# Designing a nanobody for a BON domain-containing protein

The target is a BON domain-containing protein from a Chloroflexota bacterium.

Target sequence: MNEPIYNLQHQIQAAFMEDRDMKDYGIEVLDSNGIVTLRGTVPTQAIGDRAEAIVREMDGVTSVINELDVV

Starting nanobody, numbered sequentially along the chain: QVQLVESGGGSVQAGGSLRLSCAASGNLSSLAIVGWFRQGPGKEREGVASIITRSGITYYTDSVKGRFTISQDNAKNTIYLQMNSLKPEDTAMYFCAGLSFRRTGDIIKVIKKYWGRGTQVTVSS

In silico complex, binder last:
């Protein structure tokens, strides 16, 4: 039984909470069969890049579409 | 090294309520996500509800929204599933499950999946 224990969106949001630099920025995570889209706003480009880096390394992710805006 | 033990299953008439408990042997905060899955007769196992232990963010499958509530009690090292307005379709073996992550530099990986043995819920019409 190799079904994901939880959906990929939920795992990604939990992974953000494990990182010391990530806070709850309200990033919207949309998964379509491993193609993950990130939407919302972040305070810096570095935070947006970190969010994408975390997602790219997670099991089940094939590509990341980063639609985060810096404000 | 974490054991999950479910309790609170049983038989109930449609419209009734049950509360499931999932006790963790270790520190519940060592699991990044804890939640409930169920498997009905002849069906694939499906996710029911989960909670991100550090933030309290919850997820529910659509068929249980508004009827089931997941919660955690860190002092008792336990998560709960309050099941209200039960329907015969909710009949299933309910499993507590958890994930732990490891951070190595920039990489965060699932390192362990934990499953309880399950508790039976039977809802009669």
């Amino acid at each position: 039984m190799n079904e994901p224990i939880y959906n990929l969106q939920h795992q990604i949001q939990a992974a953000f909470m494990e990182d010391r630099d990530m806070k709850d920025y309200g990033i919207e995570v949309l998964d379509s069969n491993g193609i993950v889209t990130l939407r919302g706003t972040v305070p810096t480009q570095a935070i947006g890049d970190r969010a994408e880096a975390i997602v790219r390394e997670m099991d089940g992710v094939t590509s990341v579409i980063n639609e985060l805006d810096v404000v | 090294q974490v054991q999950l033990v479910e309790s609170g299953g049983g038989s109930v008439q449609a419209g009734g309520s049950l509360r499931l408990s999932c006790a963790a042997s270790g520190n519940l905060s060592s699991l990044a996500i804890v939640g409930w899955f169920r498997q009905g007769p002849g069906k694939e196992r499906e996710g029911v509800a989960s909670i991100i232990t550090r933030s309290g963010i919850t997820y529910y499958t659509d068929s249980v929204k508004g009827r089931f509530t997941i919660s955690q009690d860190n002092a008792k090292n336990t998560i709960y599933l309050q099941m209200n307005s039960l329907k015969p379709e909710d009949t299933a073996m309910y499993f507590c499950a958890g994930l732990s992550f490891r951070r190595t530099g920039d990489i965060i990986k699932v390192i362990k999946k934990y499953w309880g043995r399950g508790t039976q819920v039977t809802v009669s019409s």

All structures and binding effects described here are computed, and none is measured.

## The CDR3 and CDR2 contacts

True or false: G98S/L99A would cost the starting binder some of its binding? True, binding is predicted to weaken. In CDR3, L99 packs against target I5, Y6 and Q11, while G98 only grazes I5 and Y6. The variant has no reliable pose, so its contacts are unknown, but alanine probably covers less of this patch than leucine. The starting design remains the template, the best design so far, on which each step builds.

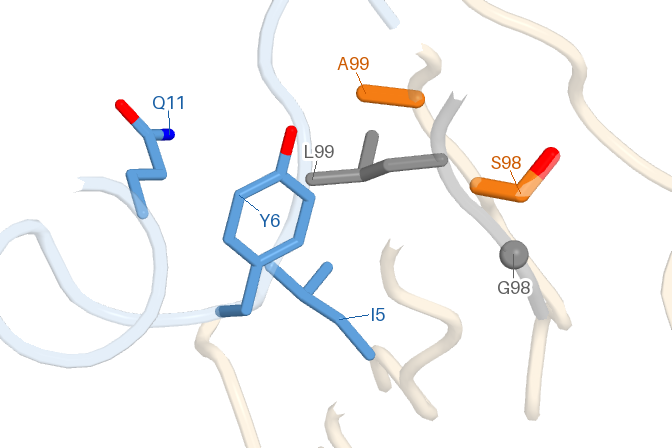
L99A and G98S near target I5, Y6 and Q11, with old side chains gray, new ones orange and target residues blue. These views use one predicted model apiece and draw its polar contacts as dashes; the discussion ignores those that don't recur across predictions.

What is the net effect of I52V/R54Y in CDR2? A predicted loss of binding. The binder's I52 rests on target H10, Q13 and A14, and its R54 lies against M17 and forms a salt bridge with E18. The new complex cannot be placed with confidence. Valine is shorter and tyrosine has no positive charge, so either swap could be responsible.

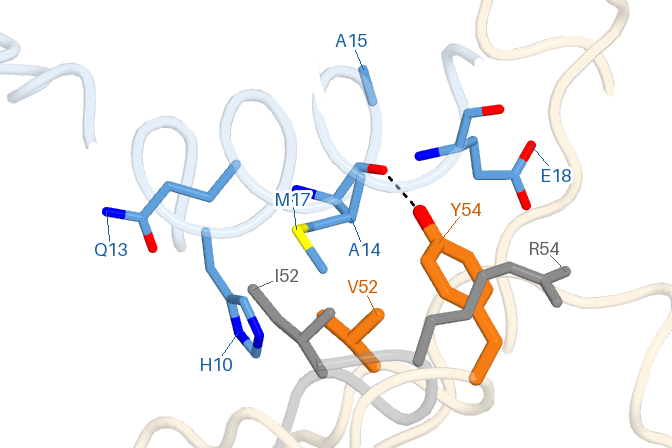
R54Y and I52V beside target H10, Q13, A14, M17 and E18.

In which direction does G98L/D106E shift affinity? Downward, by the prediction, with no dependable pose. In the template's CDR3, D106 holds target R50 through a salt bridge and a backbone hydrogen bond. Glutamate keeps the charge but reaches farther, while leucine adds bulk where glycine has no side chain, and the two effects cannot be separated.

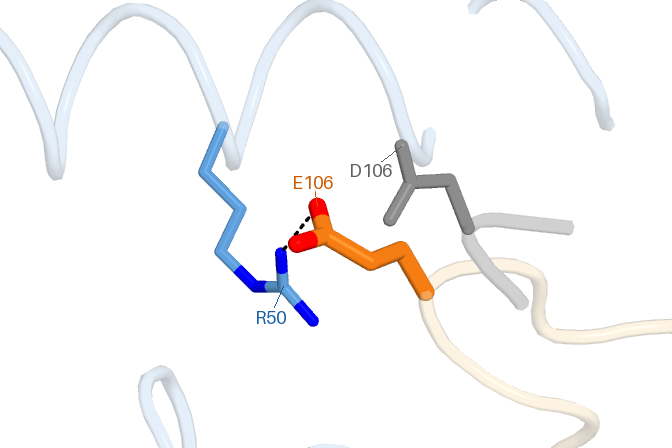
D106E beside target R50.

If Y59Q/F101Y/D106F/I108N went into the binder, would the complex be more or less stable? About equally stable in the model. In CDR2, Q59 keeps the tyrosine's contact with target H10 and adds a hydrogen bond to N7. In CDR3, Y101 stays on target A14 and A15, exchanges E18 for M58, and hydrogen-bonds to the backbone of Q11.

Meanwhile, F106 touches target R50 without the former polar bonds, N108 gives up the isoleucine's hold on target A15, E18, D19 and I54, and the binder's S55 leaves target M17. Gains and losses may cancel, and the template is unchanged.

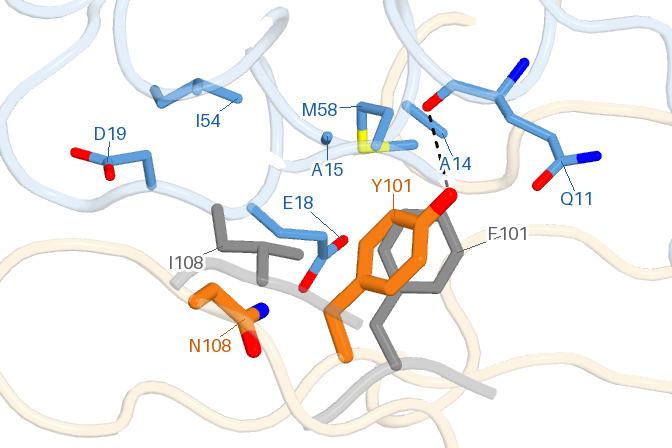
F101Y and I108N among target Q11, A14, A15, E18, D19, I54 and M58.

## Around target Y6, H10 and E18

Would R54H/G98W cost the binder some of its binding? Yes, it is predicted to, and no convincing pose emerges. Histidine is shorter than arginine and mostly uncharged, making it a poor partner for target E18. Tryptophan may also crowd the CDR3 position next to target I5 and Y6.

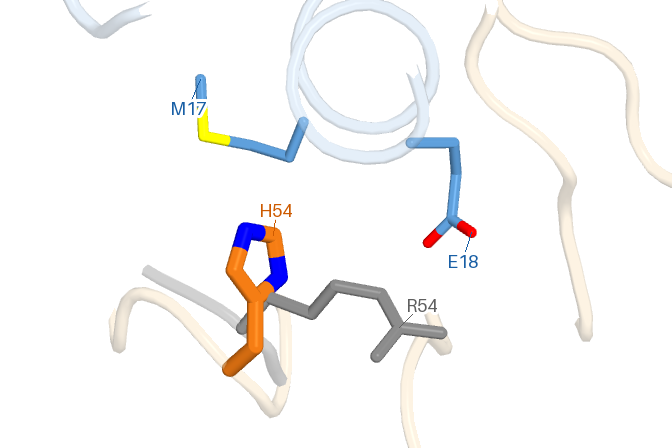
R54H near target M17 and E18, with the variant laid onto the earlier design's pose.

What does I33L/I51P do to binding overall? The computed result is a net loss. I33 in CDR1 fits against target Y6, H10, Q11 and A14, whereas I51 in CDR2 only brushes H10. With no trustworthy pose, the cause is a guess: leucine branches differently from isoleucine, and proline may distort the strand leading into CDR2.

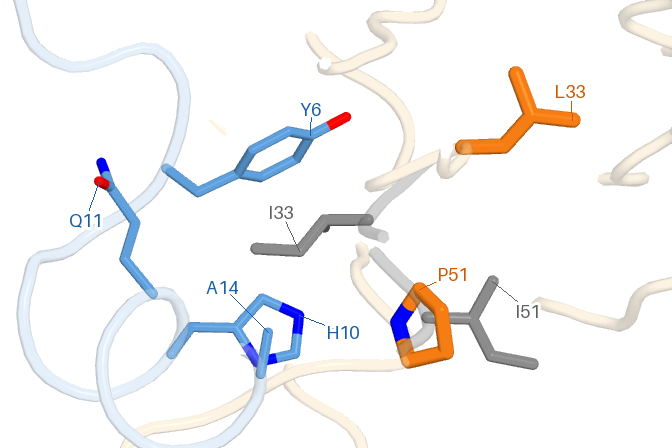
I33L and I51P near target Y6, H10, Q11 and A14, with the variant overlaid on the earlier pose.

Which way does A32E/S50Q/R54I/I108T move affinity? It is expected to drop, and the binding mode becomes uncertain. In CDR1, A32 sits near target E18, which might repel a glutamate, and R54I removes the charge that pairs with that same residue. The binder's small S50 nestles against target Y6 and hydrogen-bonds to H10, a fit glutamine may be too long for. Threonine at 108 offers less nonpolar surface to target A15 and I54.

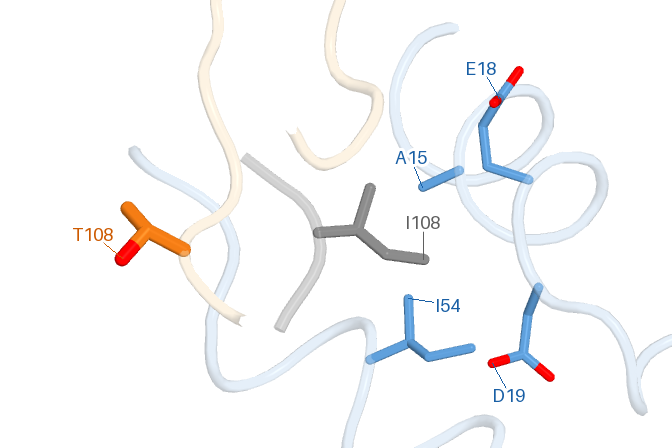
I108T near target A15, E18, D19 and I54, with the variant superimposed on the earlier pose.

Is the complex more or less stable with S50R/S55E/G98P/D106F? Less stable, the prediction says, with no settled pose. Arginine may overfill the serine's place by target Y6 and H10, glutamate brings charge to a contact with target M17, and proline restricts the CDR3 backbone. D106F forfeits the salt bridge to target R50, although it also appears in the earlier variant that holds level. The starting design is still the template.

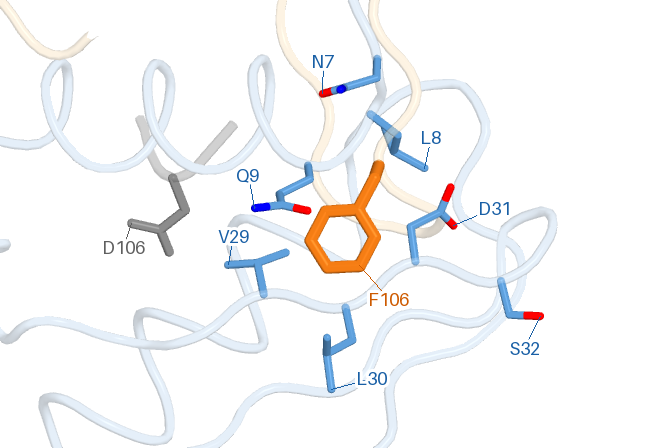
D106F laid onto the earlier pose, with target N7, L8, Q9 and V29 through S32 drawn.

## CDR3 and its neighbors along the target's helices

True or false: V34A/V110P would weaken binding? False; binding is predicted to improve, and this variant becomes the template. In CDR1, residue 34 only skims target Y6 before and after. In CDR3, P110 keeps the valine's faint contact with target Q11 and adds an equally faint one with M58. These contacts hardly explain the gain. Proline might steady the loop, but neither swap is tested alone.

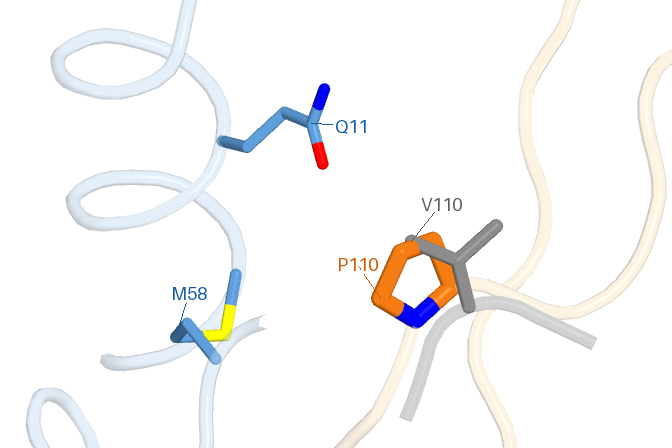
V110P beside target Q11 and M58.

What is the net effect of S50G/P110E on this template? A modelled loss. Glycine drops the serine's hydrogen bond to target H10 and merely grazes Y6, while E110 makes no lasting contact. Elsewhere, the binder's A97 loses its backbone hydrogen bond to target Y6, its I107 leaves target E57, and its R103 moves away from target R20. The swaps seem to loosen the fit beyond their own positions, and neither is kept.

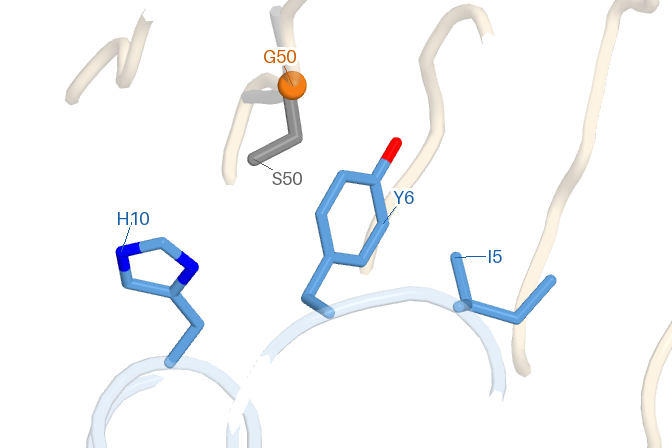
S50G near target I5, Y6 and H10.

Where does F101L/R103F send affinity? Downward in the prediction, with no clear pose. The binder's F101 spreads across target Q11, A14, A15 and E18, a surface that probably suits a flat ring better than leucine. Its R103 touches the like-charged target R20, so removing that charge looks attractive, but any benefit is hidden in this pair.

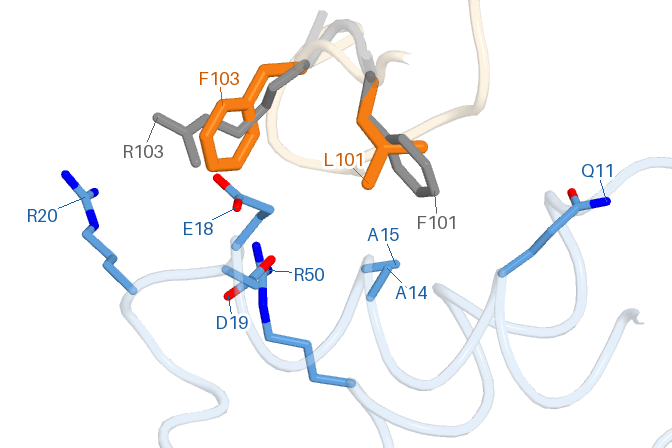
F101L and R103F with target Q11, A14, A15, E18, D19, R20 and R50.

Would R54G/S55A/I57V/R103K make the complex more or less stable? Less stable, as computed, and the pose is in doubt. Glycine removes the side chain that reaches target M17 and E18, a plausible cause. The other swaps are milder: they trim S55 beside target M17, shorten the binder's I57 where it brushes target H10 and D24, and keep a positive charge near target R20.

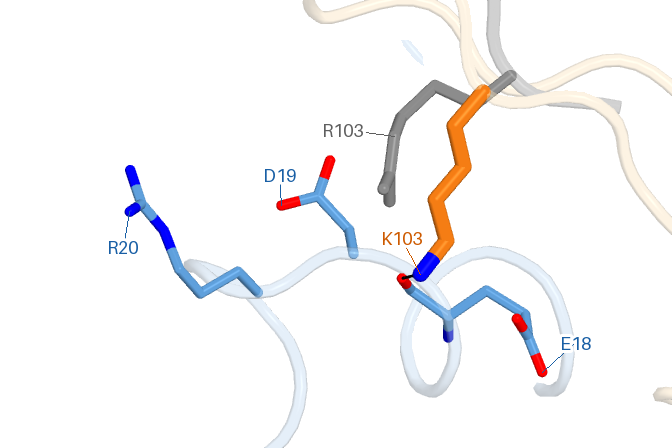
R103K near target E18, D19 and R20.

## The target's N-terminal stretch and the adjoining helix

Does G35D/G98N/F101N/R103Q cost the binder any binding? Yes, and the predicted loss is large, with no credible pose. Both glycines, in CDR1 and CDR3, lie near target Y6, where larger polar groups may not fit. Asparagine at 101 also takes the ring off target A14 and A15, while glutamine at 103 removes the charge facing target R20. The damage cannot be assigned to one swap.

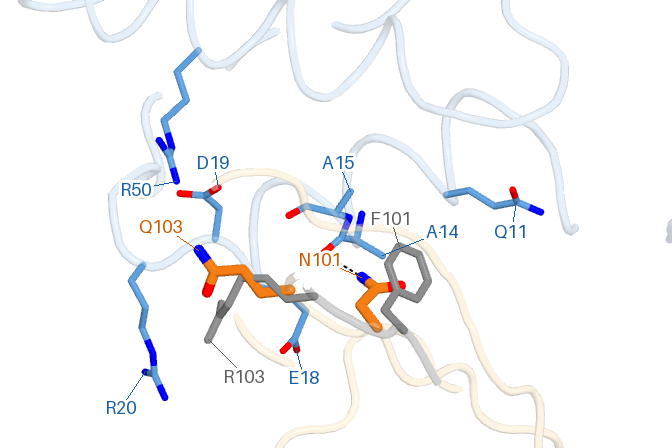
F101N and R103Q with target Q11, A14, A15, E18, D19, R20 and R50.

What is the net result of I33A/G98V? A large predicted loss, again without a reliable pose. Alanine probably leaves a gap where I33 meets target Y6, H10, Q11 and A14. Valine adds a branched side chain at 98, where every replacement tried accompanies a setback, perhaps because the loop needs glycine's small size or flexibility.

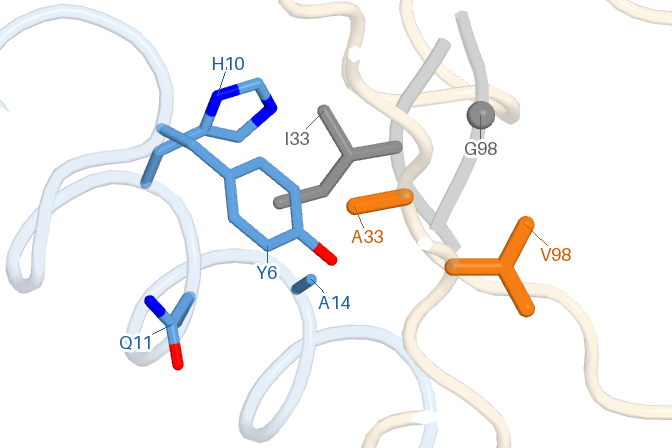
I33A and G98V near target Y6, H10, Q11 and A14.

In which direction does A97G/L99V push affinity? It is expected to fall, and the variant cannot be placed confidently. In the template's CDR3, A97 makes a backbone hydrogen bond to target Y6 and L99 rests on target Q11. Glycine could still form that bond but may make the backbone too mobile, and valine has less reach than leucine.

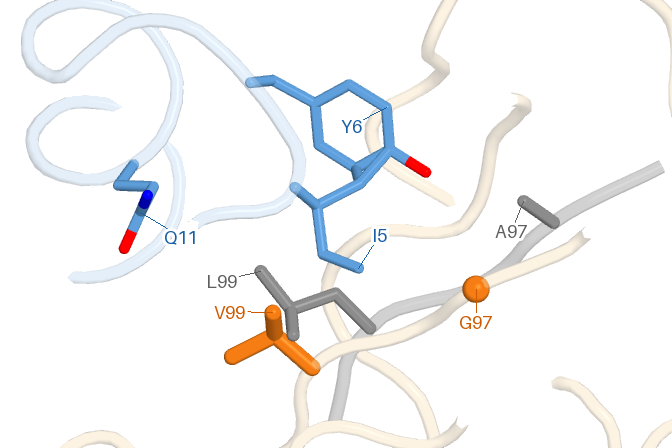
L99V and A97G near target I5, Y6 and Q11.

If L28I/G56R/I57E/K113E went in, would the complex be more or less stable? Far more stable by the prediction, and all four swaps enter the template. In CDR3, K113 only grazes target M1, whereas E113 packs against M1 and I5 and hydrogen-bonds to the backbone of I5. Glutamate can accept a hydrogen bond from a backbone NH, which lysine's side chain cannot.

The binder's new I28 in CDR1 and R56 and E57 in CDR2 have no steady target contacts, and its L99 loses touch with target Q11. A better grip on the target's N-terminal stretch is the most visible explanation, but K113E is never tested alone.

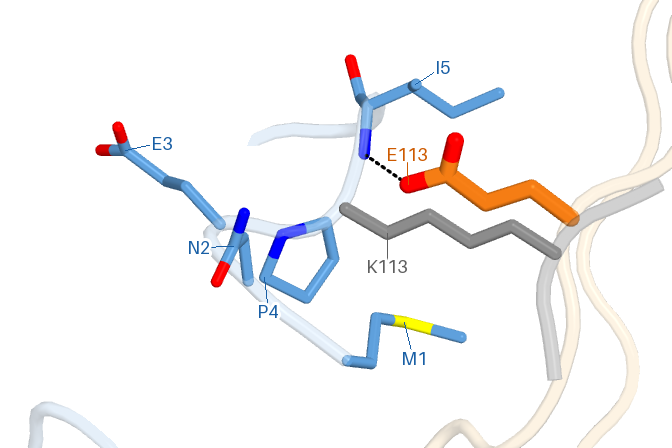
K113E beside target M1, N2, E3, P4 and I5.

True or false: G35L/S50H/Y59E/F101L would cost this template some binding? True, and the computed loss is large, with no dependable pose. The binder's G35 makes a backbone hydrogen bond to target Y6, and its S50 touches Y6 and bonds to H10, so bulkier residues may crowd both sites. The other swaps remove the rings that rest on target H10 and on A14 and A15. None is kept.

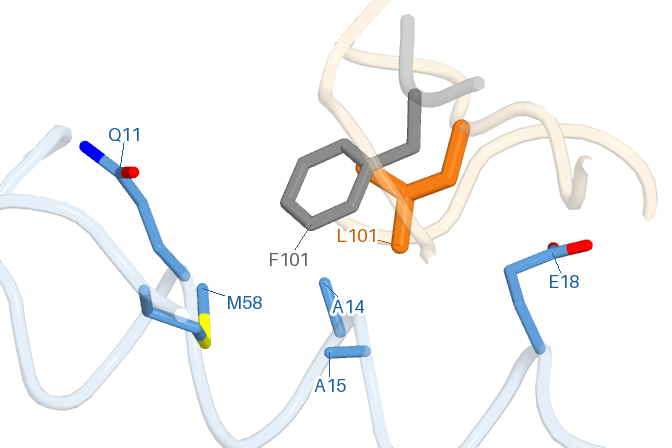
F101L near target Q11, A14, A15, E18 and M58.

## What the target favors

The best design overall carries L28I/V34A/G56R/I57E/V110P/K113E. It is predicted to bind far better than the start, with moderate confidence in its modelled interface.

Final sequence: QVQLVESGGGSVQAGGSLRLSCAASGNISSLAIAGWFRQGPGKEREGVASIITRSRETYYTDSVKGRFTISQDNAKNTIYLQMNSLKPEDTAMYFCAGLSFRRTGDIIKPIKEYWGRGTQVTVSS

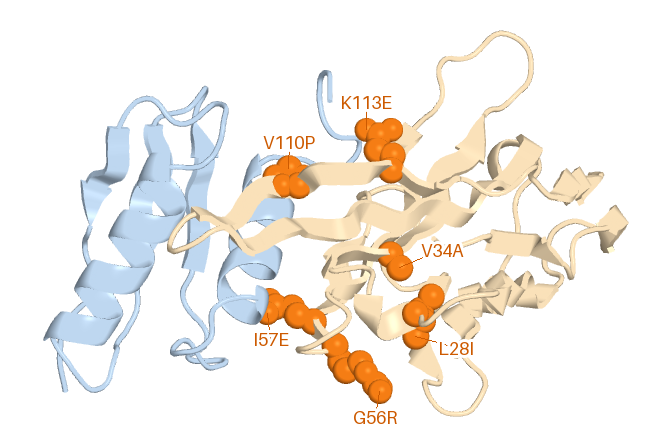
The final complex, with the target pale blue, the binder pale orange and side chains that differ from the start as orange spheres.

Every step combines swaps, so preferences at single positions are inferences. Around target I5 and Y6, the predictions favor a close fit: the binder's F37, L99 and W115 supply nonpolar packing, its G35 and A97 make backbone hydrogen bonds, and glycine stays at 98. The binder's E113 extends this patch to target M1 and the I5 backbone.

Along the target helix from H10 to E18, they favor isoleucines at binder positions 33 and 52, a small hydrogen-bonding serine at 50, an aromatic ring at 101, and arginine at 54 to pair with target E18. Farther along CDR3, I108 covers target A15 and I54, D106 bonds to target R50, and K109 forms a salt bridge with target D59. Positions 106 and 108, like 59, appear more negotiable, since one variant changes all three and holds level.

The predictions argue against adding bulk at binder positions 35, 50 or 98, trimming I33 or L99, or giving up the serine hydroxyl at 50, the charge at 54 or the ring at 101. They favor keeping this core intact and varying its edges, where both improving steps make their swaps.